The target is a cellulase family glycosylhydrolase from Amycolatopsis sp.

Target sequence: SIHTYNPWAFCSATAPNYLTWDGSMNYLPDGDVNHANQLFSSKGIHVAWTEMGATVKPYNGADNSDQVANYDSHIASYAKQFGQKIMVWDNGSIGIGDDQFGLLNRNTAAWQRPNIVNRLSGVYP

Starting minibinder sequence: MPPRVRKQKRNDELTVFVAVDDDDRLIIEIVDNKTGQVYQRVEPYDEDDDDVFNFDIDDIKVEFPQ

Folding the sequences together gives this model.
């Protein structure tokens, strides 16, 4: 199993100067996918990214979950092109800030961040 | 597990953090505080090399791509 949180400046809340994901930094997570393809996928060895994701952070009077959706869905779409699977690190933390990677509210069984889930579902119709 | 930050420094222009992930990779990211652009290096983590954590942020010179 392999993991990616690239770039950590976007994925973490500990250095929150980069809160948006417009695609201009795609080359960083794409580099991870390309490298895994060079080592494994191109040789017929299956890759599963068993952890990936970004924290949800305060942004523009609300949160940046739409930006996290851009990030997650891009990586999922790019990895899919090489037959690589992704799994979002859902640590159960559904707040805003440090370590807040969660998607599912385990108390209500409802999606805390349905916009992210909907974008990911669109990658895998 | 997400990377663990081992060192973080910030001045008026830059934020730098050095982290180690659970695949024993050393992740160095230097962020332009104004634009949010990231310069990144990823290397194998060498637990015997502490010099990577001892740097003066005011001496760092980085060219960010545009």
């Amino acid at each position: 199993s392999i993991h990616t949180y690239n770039p950590w400046a976007f994925c973490s809340a500990t250095a929150p100067n980069y809160l948006t994901w417009d695609g201009s930094m795609n080359y960083l997570p794409d580099g991870d996918v390309n490298h895994a393809n060079q080592l494994f996928s191109s040789k017929g060895i299956h890759v599963a990214w068993t952890e990936m994701g970004a924290t949800v952070k305060p942004y523009n009077g609300a949160d940046n979950s739409d930006q996290v959706a851009n990030y997650d869905s891009h990586i999922a779409s790019y990895a899919k092109q090489f037959g690589q699977k992704i799994m979002v690190w859902d640590n159960g933390s559904i707040g805003i800030g440090d370590d807040q990677f969660g998607l599912l509210n385990r108390n209500t069984a409802a999606w805390q961040r349905p916009n992210i889930v909907n974008r990911l579902s669109g990658v895998y119709p | 597990m997400p990377p663990r930050v081992r060192k973080q420094k910030r001045n008026d222009e830059l934020t730098v953090f050095v982290a180690v992930d659970d695949d024993d990779r050393l992740i160095i990211e230097i962020v332009d505080n104004k634009t949010g652009q990231v310069y990144q290096r990823v290397e194998p983590y060498d637990e015997d090399d502490d010099d990577v954590f001892n740097f003066d942020i005011d001496d760092i010179k980085v060219e960010f791509p545009q």

All structures and outcomes described here are computed predictions, and none has been confirmed by experiment.

The complex formed by the target and the binder bearing V38Q is predicted to be looser than with the starting design. The mutation replaces a β-branched, nonpolar valine in the binder's fourth strand with a longer, polar glutamine. Neither version can be placed reliably on the target, so no contact explains the loss. The starting sequence remains the working design.

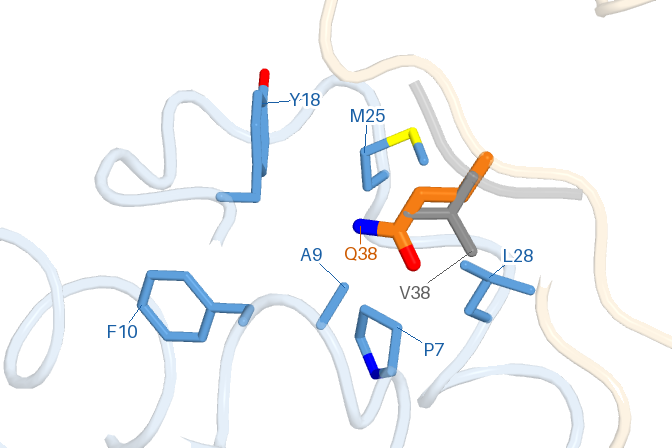
V38Q, with the old side chain in gray, the new one in orange, and target residues including Pro7, Tyr18, Met25 and Leu28 in blue. In every panel, a dashed line is a polar contact in that particular model; a bond that most other predictions lack is treated as absent in the text.

Introduced into the binder, P2R lowers the predicted affinity. A rigid proline in the N-terminal loop gives way to a flexible, positively charged arginine. The binding geometry is uncertain both before and after, which leaves the cause open, and the candidate is set aside.

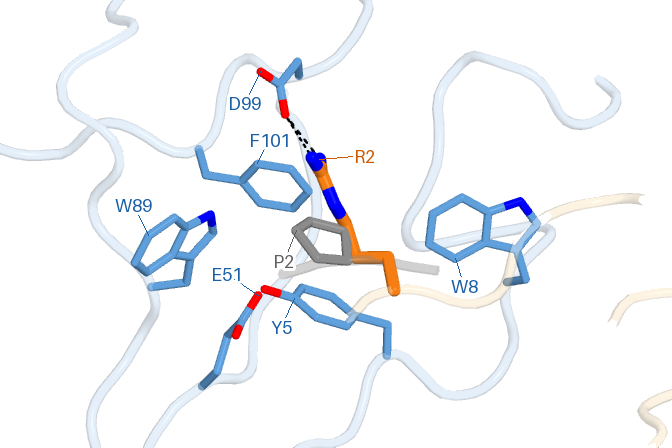
P2R, shown with target residues including Tyr5, Trp8, Trp89 and Phe101.

The P65E mutant looks like a wash in the prediction. It puts a carboxylate in place of a loop proline near the binder's C terminus, and again there is no dependable arrangement of the two proteins from which to read contacts. The working design keeps Pro65.

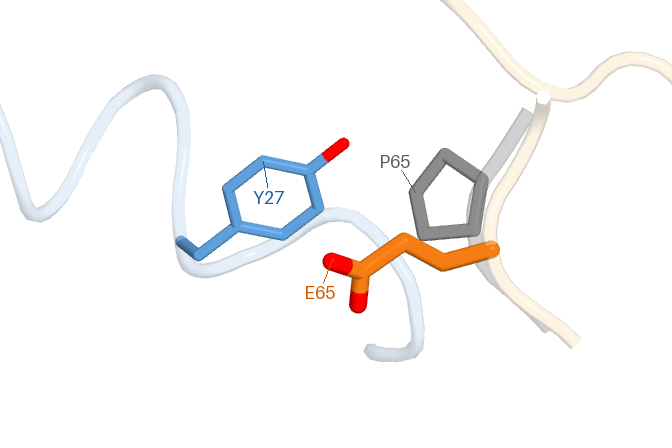
P65E, shown with target Tyr27.

D23F is predicted to make the binder hold the target better. With aspartate at this loop position the binder has no well-defined placement; with phenylalanine it has one, and the new ring lies against target Ile2, His35, Leu39 and Trp49. This largely nonpolar patch probably favors an aromatic ring over a carboxylate, which is costly to strip of water. The candidate becomes the working design.

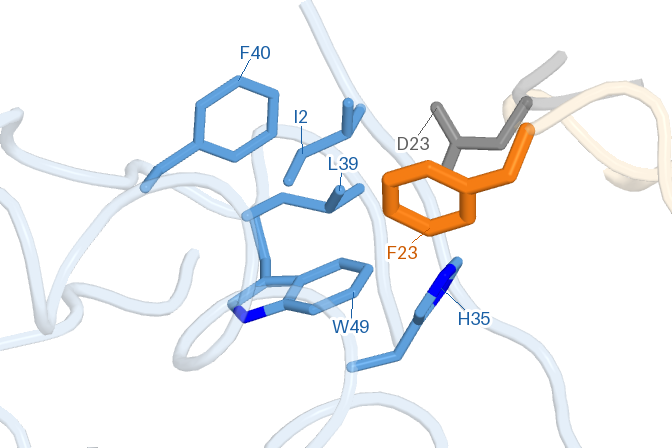
D23F among target Ile2, His35, Leu39, Phe40 and Trp49, with the old binder laid onto the new pose.

R25L seems to diminish the computed affinity. In the working design, Arg25 of the third strand forms a salt bridge with target Asp32 and rests against target His35. Leucine offers nonpolar surface but no charge, and the candidate no longer settles into a clear position. Loss of the ion pair is a plausible cause, and Arg25 stays.

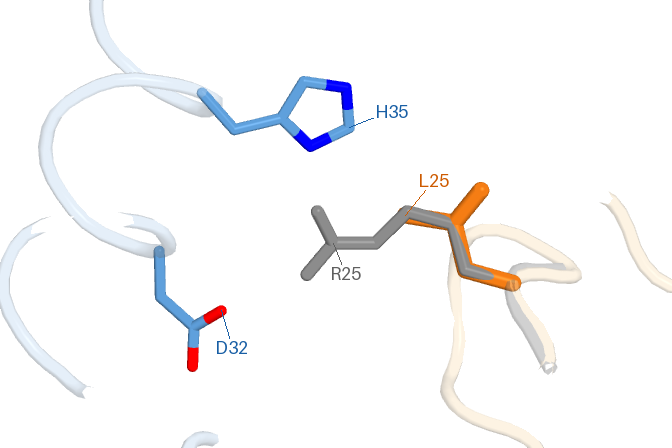
R25L beside target Asp32 and His35, with the variant laid onto the earlier design's pose.

Variant D22L is predicted to be strongly affinity-lowering. Binder Asp22, the loop neighbor of Phe23, hydrogen-bonds to the backbone of target His3. Leucine has a similar branched shape but no side-chain acceptor, and with it the binder's placement becomes uncertain. The bond may help hold this loop against the target's N-terminal segment. The mutation is dropped.

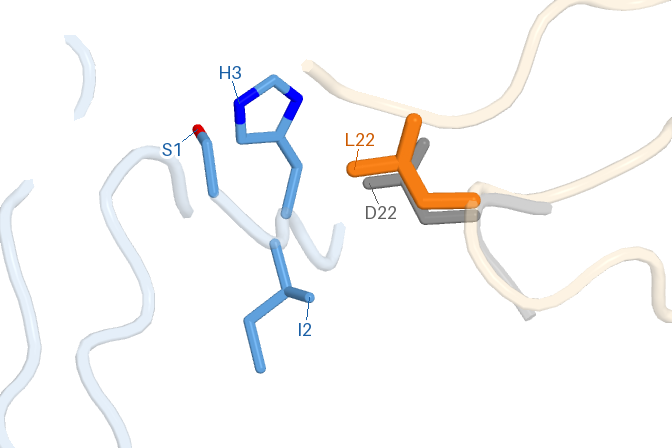
D22L beside target Ser1, Ile2 and His3, with the variant superimposed on the earlier design's pose.

The complex with the binder bearing V5R is expected to be looser than with the working design. Val5, in the binder's N-terminal loop, makes a nonpolar contact with target Trp8, whereas the arginine candidate lacks a reliable binding mode. Arginine can stack on an indole ring, but a compact hydrocarbon seems better suited to this spot. Val5 is retained.

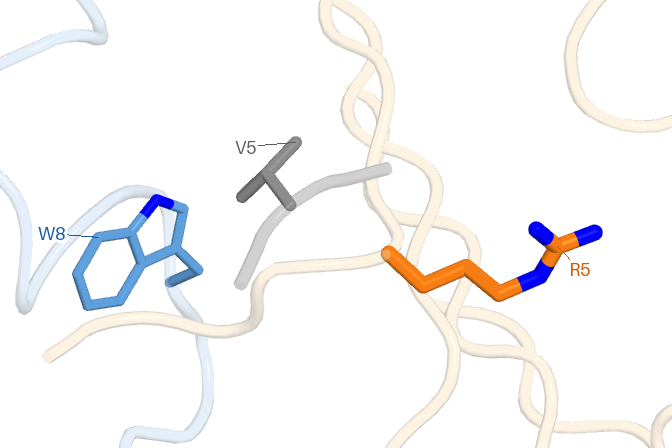
V5R next to target Trp8, with the variant laid onto the earlier design's pose.

Introduced into the third strand, E29F severely compromises the predicted affinity. Binder Glu29 lies against target Pro7 and Trp8 and hydrogen-bonds to the backbone of target Trp8 and Ala9. With phenylalanine, the complex loses its defined geometry. Although the nearby target side chains are hydrophobic, their backbone NH groups probably need an acceptor, a role that a phenyl ring cannot take over from a carboxylate. The working design keeps Glu29.

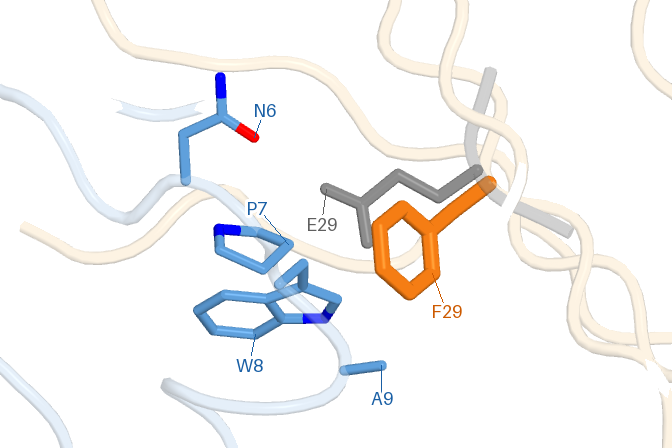
E29F, shown with target Asn6, Pro7, Trp8 and Ala9.

The F23L mutant looks like a step backward in predicted binding. Where binder Phe23 spans target Ile2, His35, Leu39 and Trp49, leucine only grazes Ile2 and His35. Contacts also disappear elsewhere: binder Phe17 parts from target Thr14 and Ala15, and binder Asn33 loses a backbone hydrogen bond to target Asn17. Hydrophobicity alone appears insufficient here, and the broader ring may both fill the patch and steady the binder's orientation. Phe23 stays.

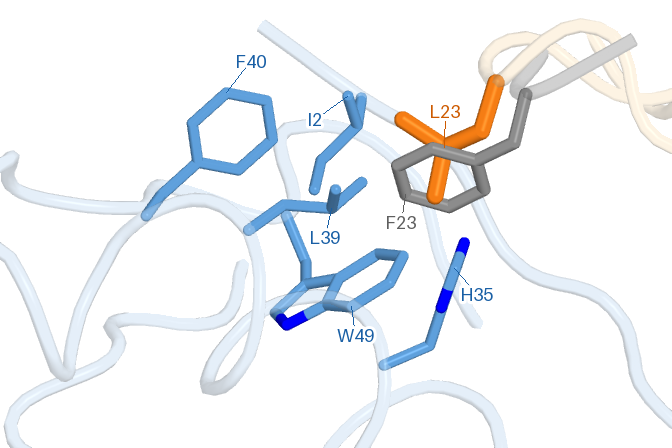
F23L among target Ile2, His35, Leu39, Phe40 and Trp49.

R25I is predicted to make the binder hold the target less well. Isoleucine generally suits a β strand, yet it cannot reproduce the salt bridge from binder Arg25 to target Asp32, and the placement becomes too uncertain to tell whether contact with target His35 survives. Since leucine also falls short, the position probably depends on arginine's charge, its reach, or both. The working design is unchanged.

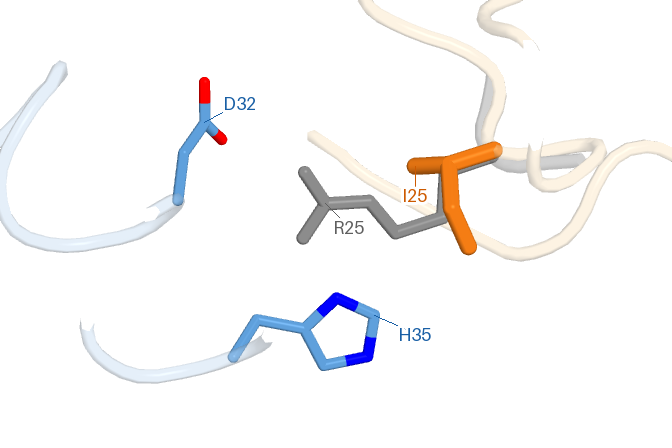
R25I beside target Asp32 and His35, with the variant superimposed on the earlier design's pose.

A19L seems to enhance the computed affinity greatly. Ala19, in the binder's second strand, makes no consistent contact with the target, while the longer leucine reaches target Trp8. Binder Val38 also gains contact with target Pro7. The likely explanation is that leucine fills a space beside the indole that a methyl group leaves empty, burying more nonpolar surface. A19L joins D23F in the working design.

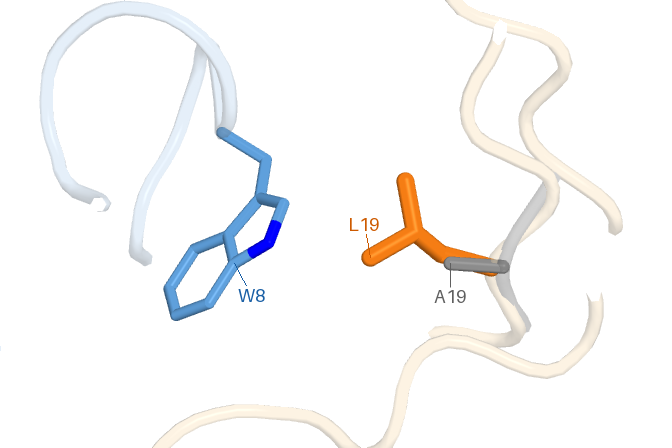
A19L next to target Trp8.

Variant V38P is predicted to be affinity-enhancing. Binder Val38 contacts target Pro7, Tyr18, Met25 and Leu28 and makes a backbone hydrogen bond to target Tyr27. Proline keeps Pro7, Tyr18 and Met25 but gives up Leu28 and the hydrogen bond. Elsewhere, binder Val31 meets target Pro16 as binder Asn33 leaves it, binder Phe17 loses target Ala9 and Ala15, and binder Asp21 comes near the like charge of target Asp32. These mixed changes do not readily explain the gain. Proline may fix the fourth strand in a useful shape while remaining nonpolar, which the earlier glutamine would not do. The working design now carries A19L+D23F+V38P.

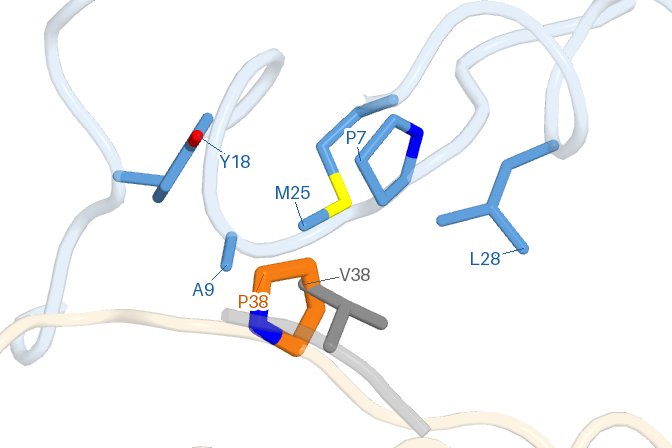
V38P, shown with target Pro7, Ala9, Tyr18, Met25 and Leu28.

The modelled complex with the binder bearing R10K is about as tight as with the working design. Arg10, in the binder's first strand, hydrogen-bonds to the backbone of target Ala15, whereas lysine only brushes target Ala15 and Pro16. That bond apparently contributes little, at least while the positive charge is preserved. The mutation is not carried forward.

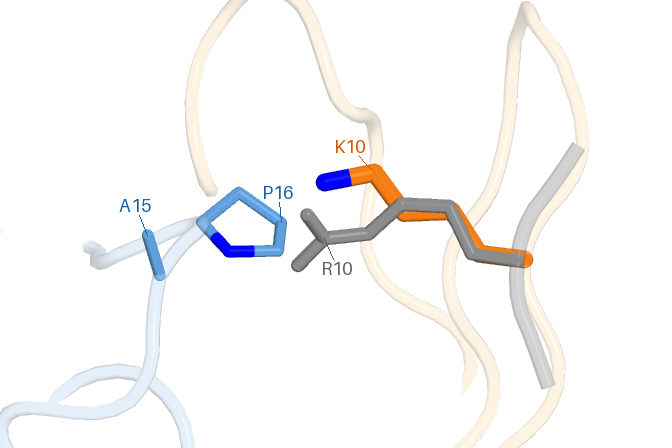
R10K beside target Ala15 and Pro16.

Introduced into the binder, I28T leaves the predicted affinity essentially conserved. Neither isoleucine nor the smaller, more polar threonine makes lasting contact with the target from this third-strand position. Both are β-branched, which may help the strand tolerate the exchange. The working design keeps Ile28.

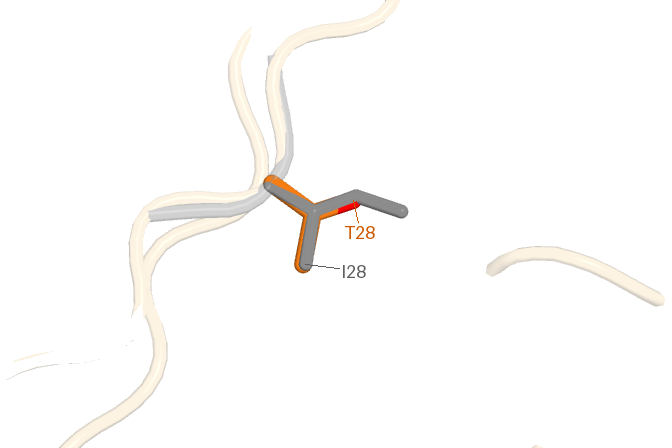
I28T, with no target residue close enough to be drawn.

The P3A mutant looks like a setback for predicted binding. Pro3, in the binder's N-terminal loop, nestles against target Tyr5 and Trp8. Alanine keeps only a glancing contact with Trp8, and binder Gln37 also loses touch with target Met25. Proline rings pair well with aromatic faces and restrict the backbone, so the loss may reflect less contact surface, a more mobile loop, or both. Pro3 is retained.

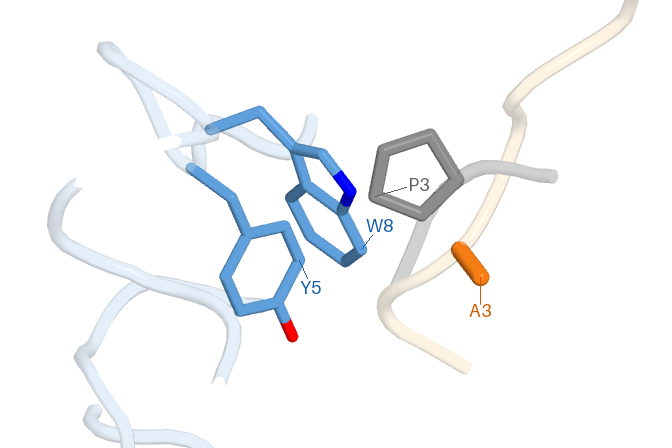
P3A beside target Tyr5 and Trp8.

D32N is predicted to make little difference to how the binder holds the target. The binder's own Asp32, in the third strand, makes only marginal contact with target Pro16, and asparagine does the same. The charge at this peripheral position seems unimportant, and the candidate is not adopted.

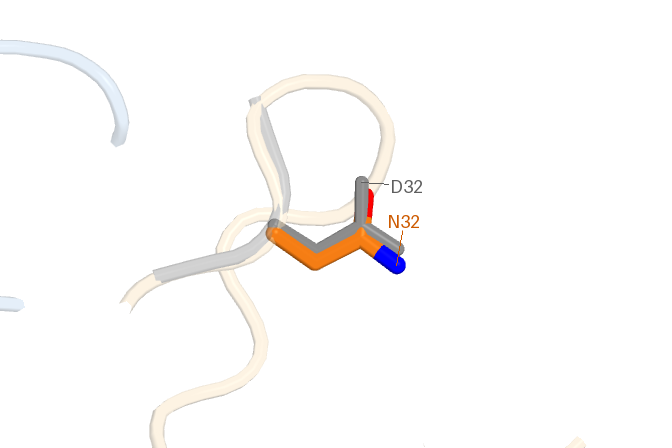
D32N in the binder, with no target residue near enough to be shown.

The best design overall carries A19L+D23F+V38P. It is predicted to bind far better than the starting design, and its interface is modelled with confidence.

Final sequence: MPPRVRKQKRNDELTVFVLVDDFDRLIIEIVDNKTGQPYQRVEPYDEDDDDVFNFDIDDIKVEFPQ

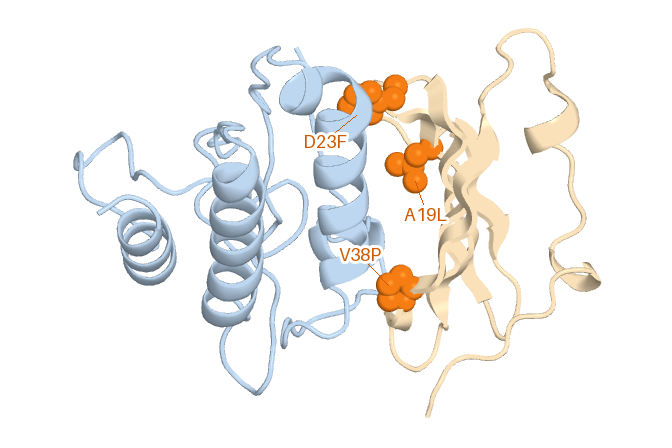
The whole final complex, with the target in pale blue, the binder in pale orange, and the side chains changed by A19L+D23F+V38P as orange spheres.

The predictions favor a binder that covers this target's nonpolar patches with side chains of fitting size and shape. The patch formed by target Ile2, His35, Ala36, Leu39 and Trp49 prefers an aromatic ring at binder position 23, where phenylalanine outperforms both aspartate and leucine. Target Trp8 is best surrounded by hydrocarbon: a leucine long enough to reach it from binder position 19, a compact valine at 5 and a proline at 3. Binder Pro2 and Phe17 also lie against it, with Pro2 extending to target Tyr5, Trp89 and Phe101. Against target Pro7, Tyr18 and Met25, proline is the favored residue at binder position 38, although the reason is less clear.

The predictions also favor keeping the polar groups that have specific partners: acceptors at binder Asp22 and Glu29 for the target backbone at His3 and at Trp8 and Ala9, respectively, and a long, positive Arg25 for target Asp32. Binder positions 10, 28, 32 and 65 tolerate the mutations tried, without benefit. The changes to avoid are arginine at binder position 2 or 5, smaller side chains at 3 or 23, and hydrophobic replacements for the polar anchors, which carry the largest predicted cost at positions 22 and 29.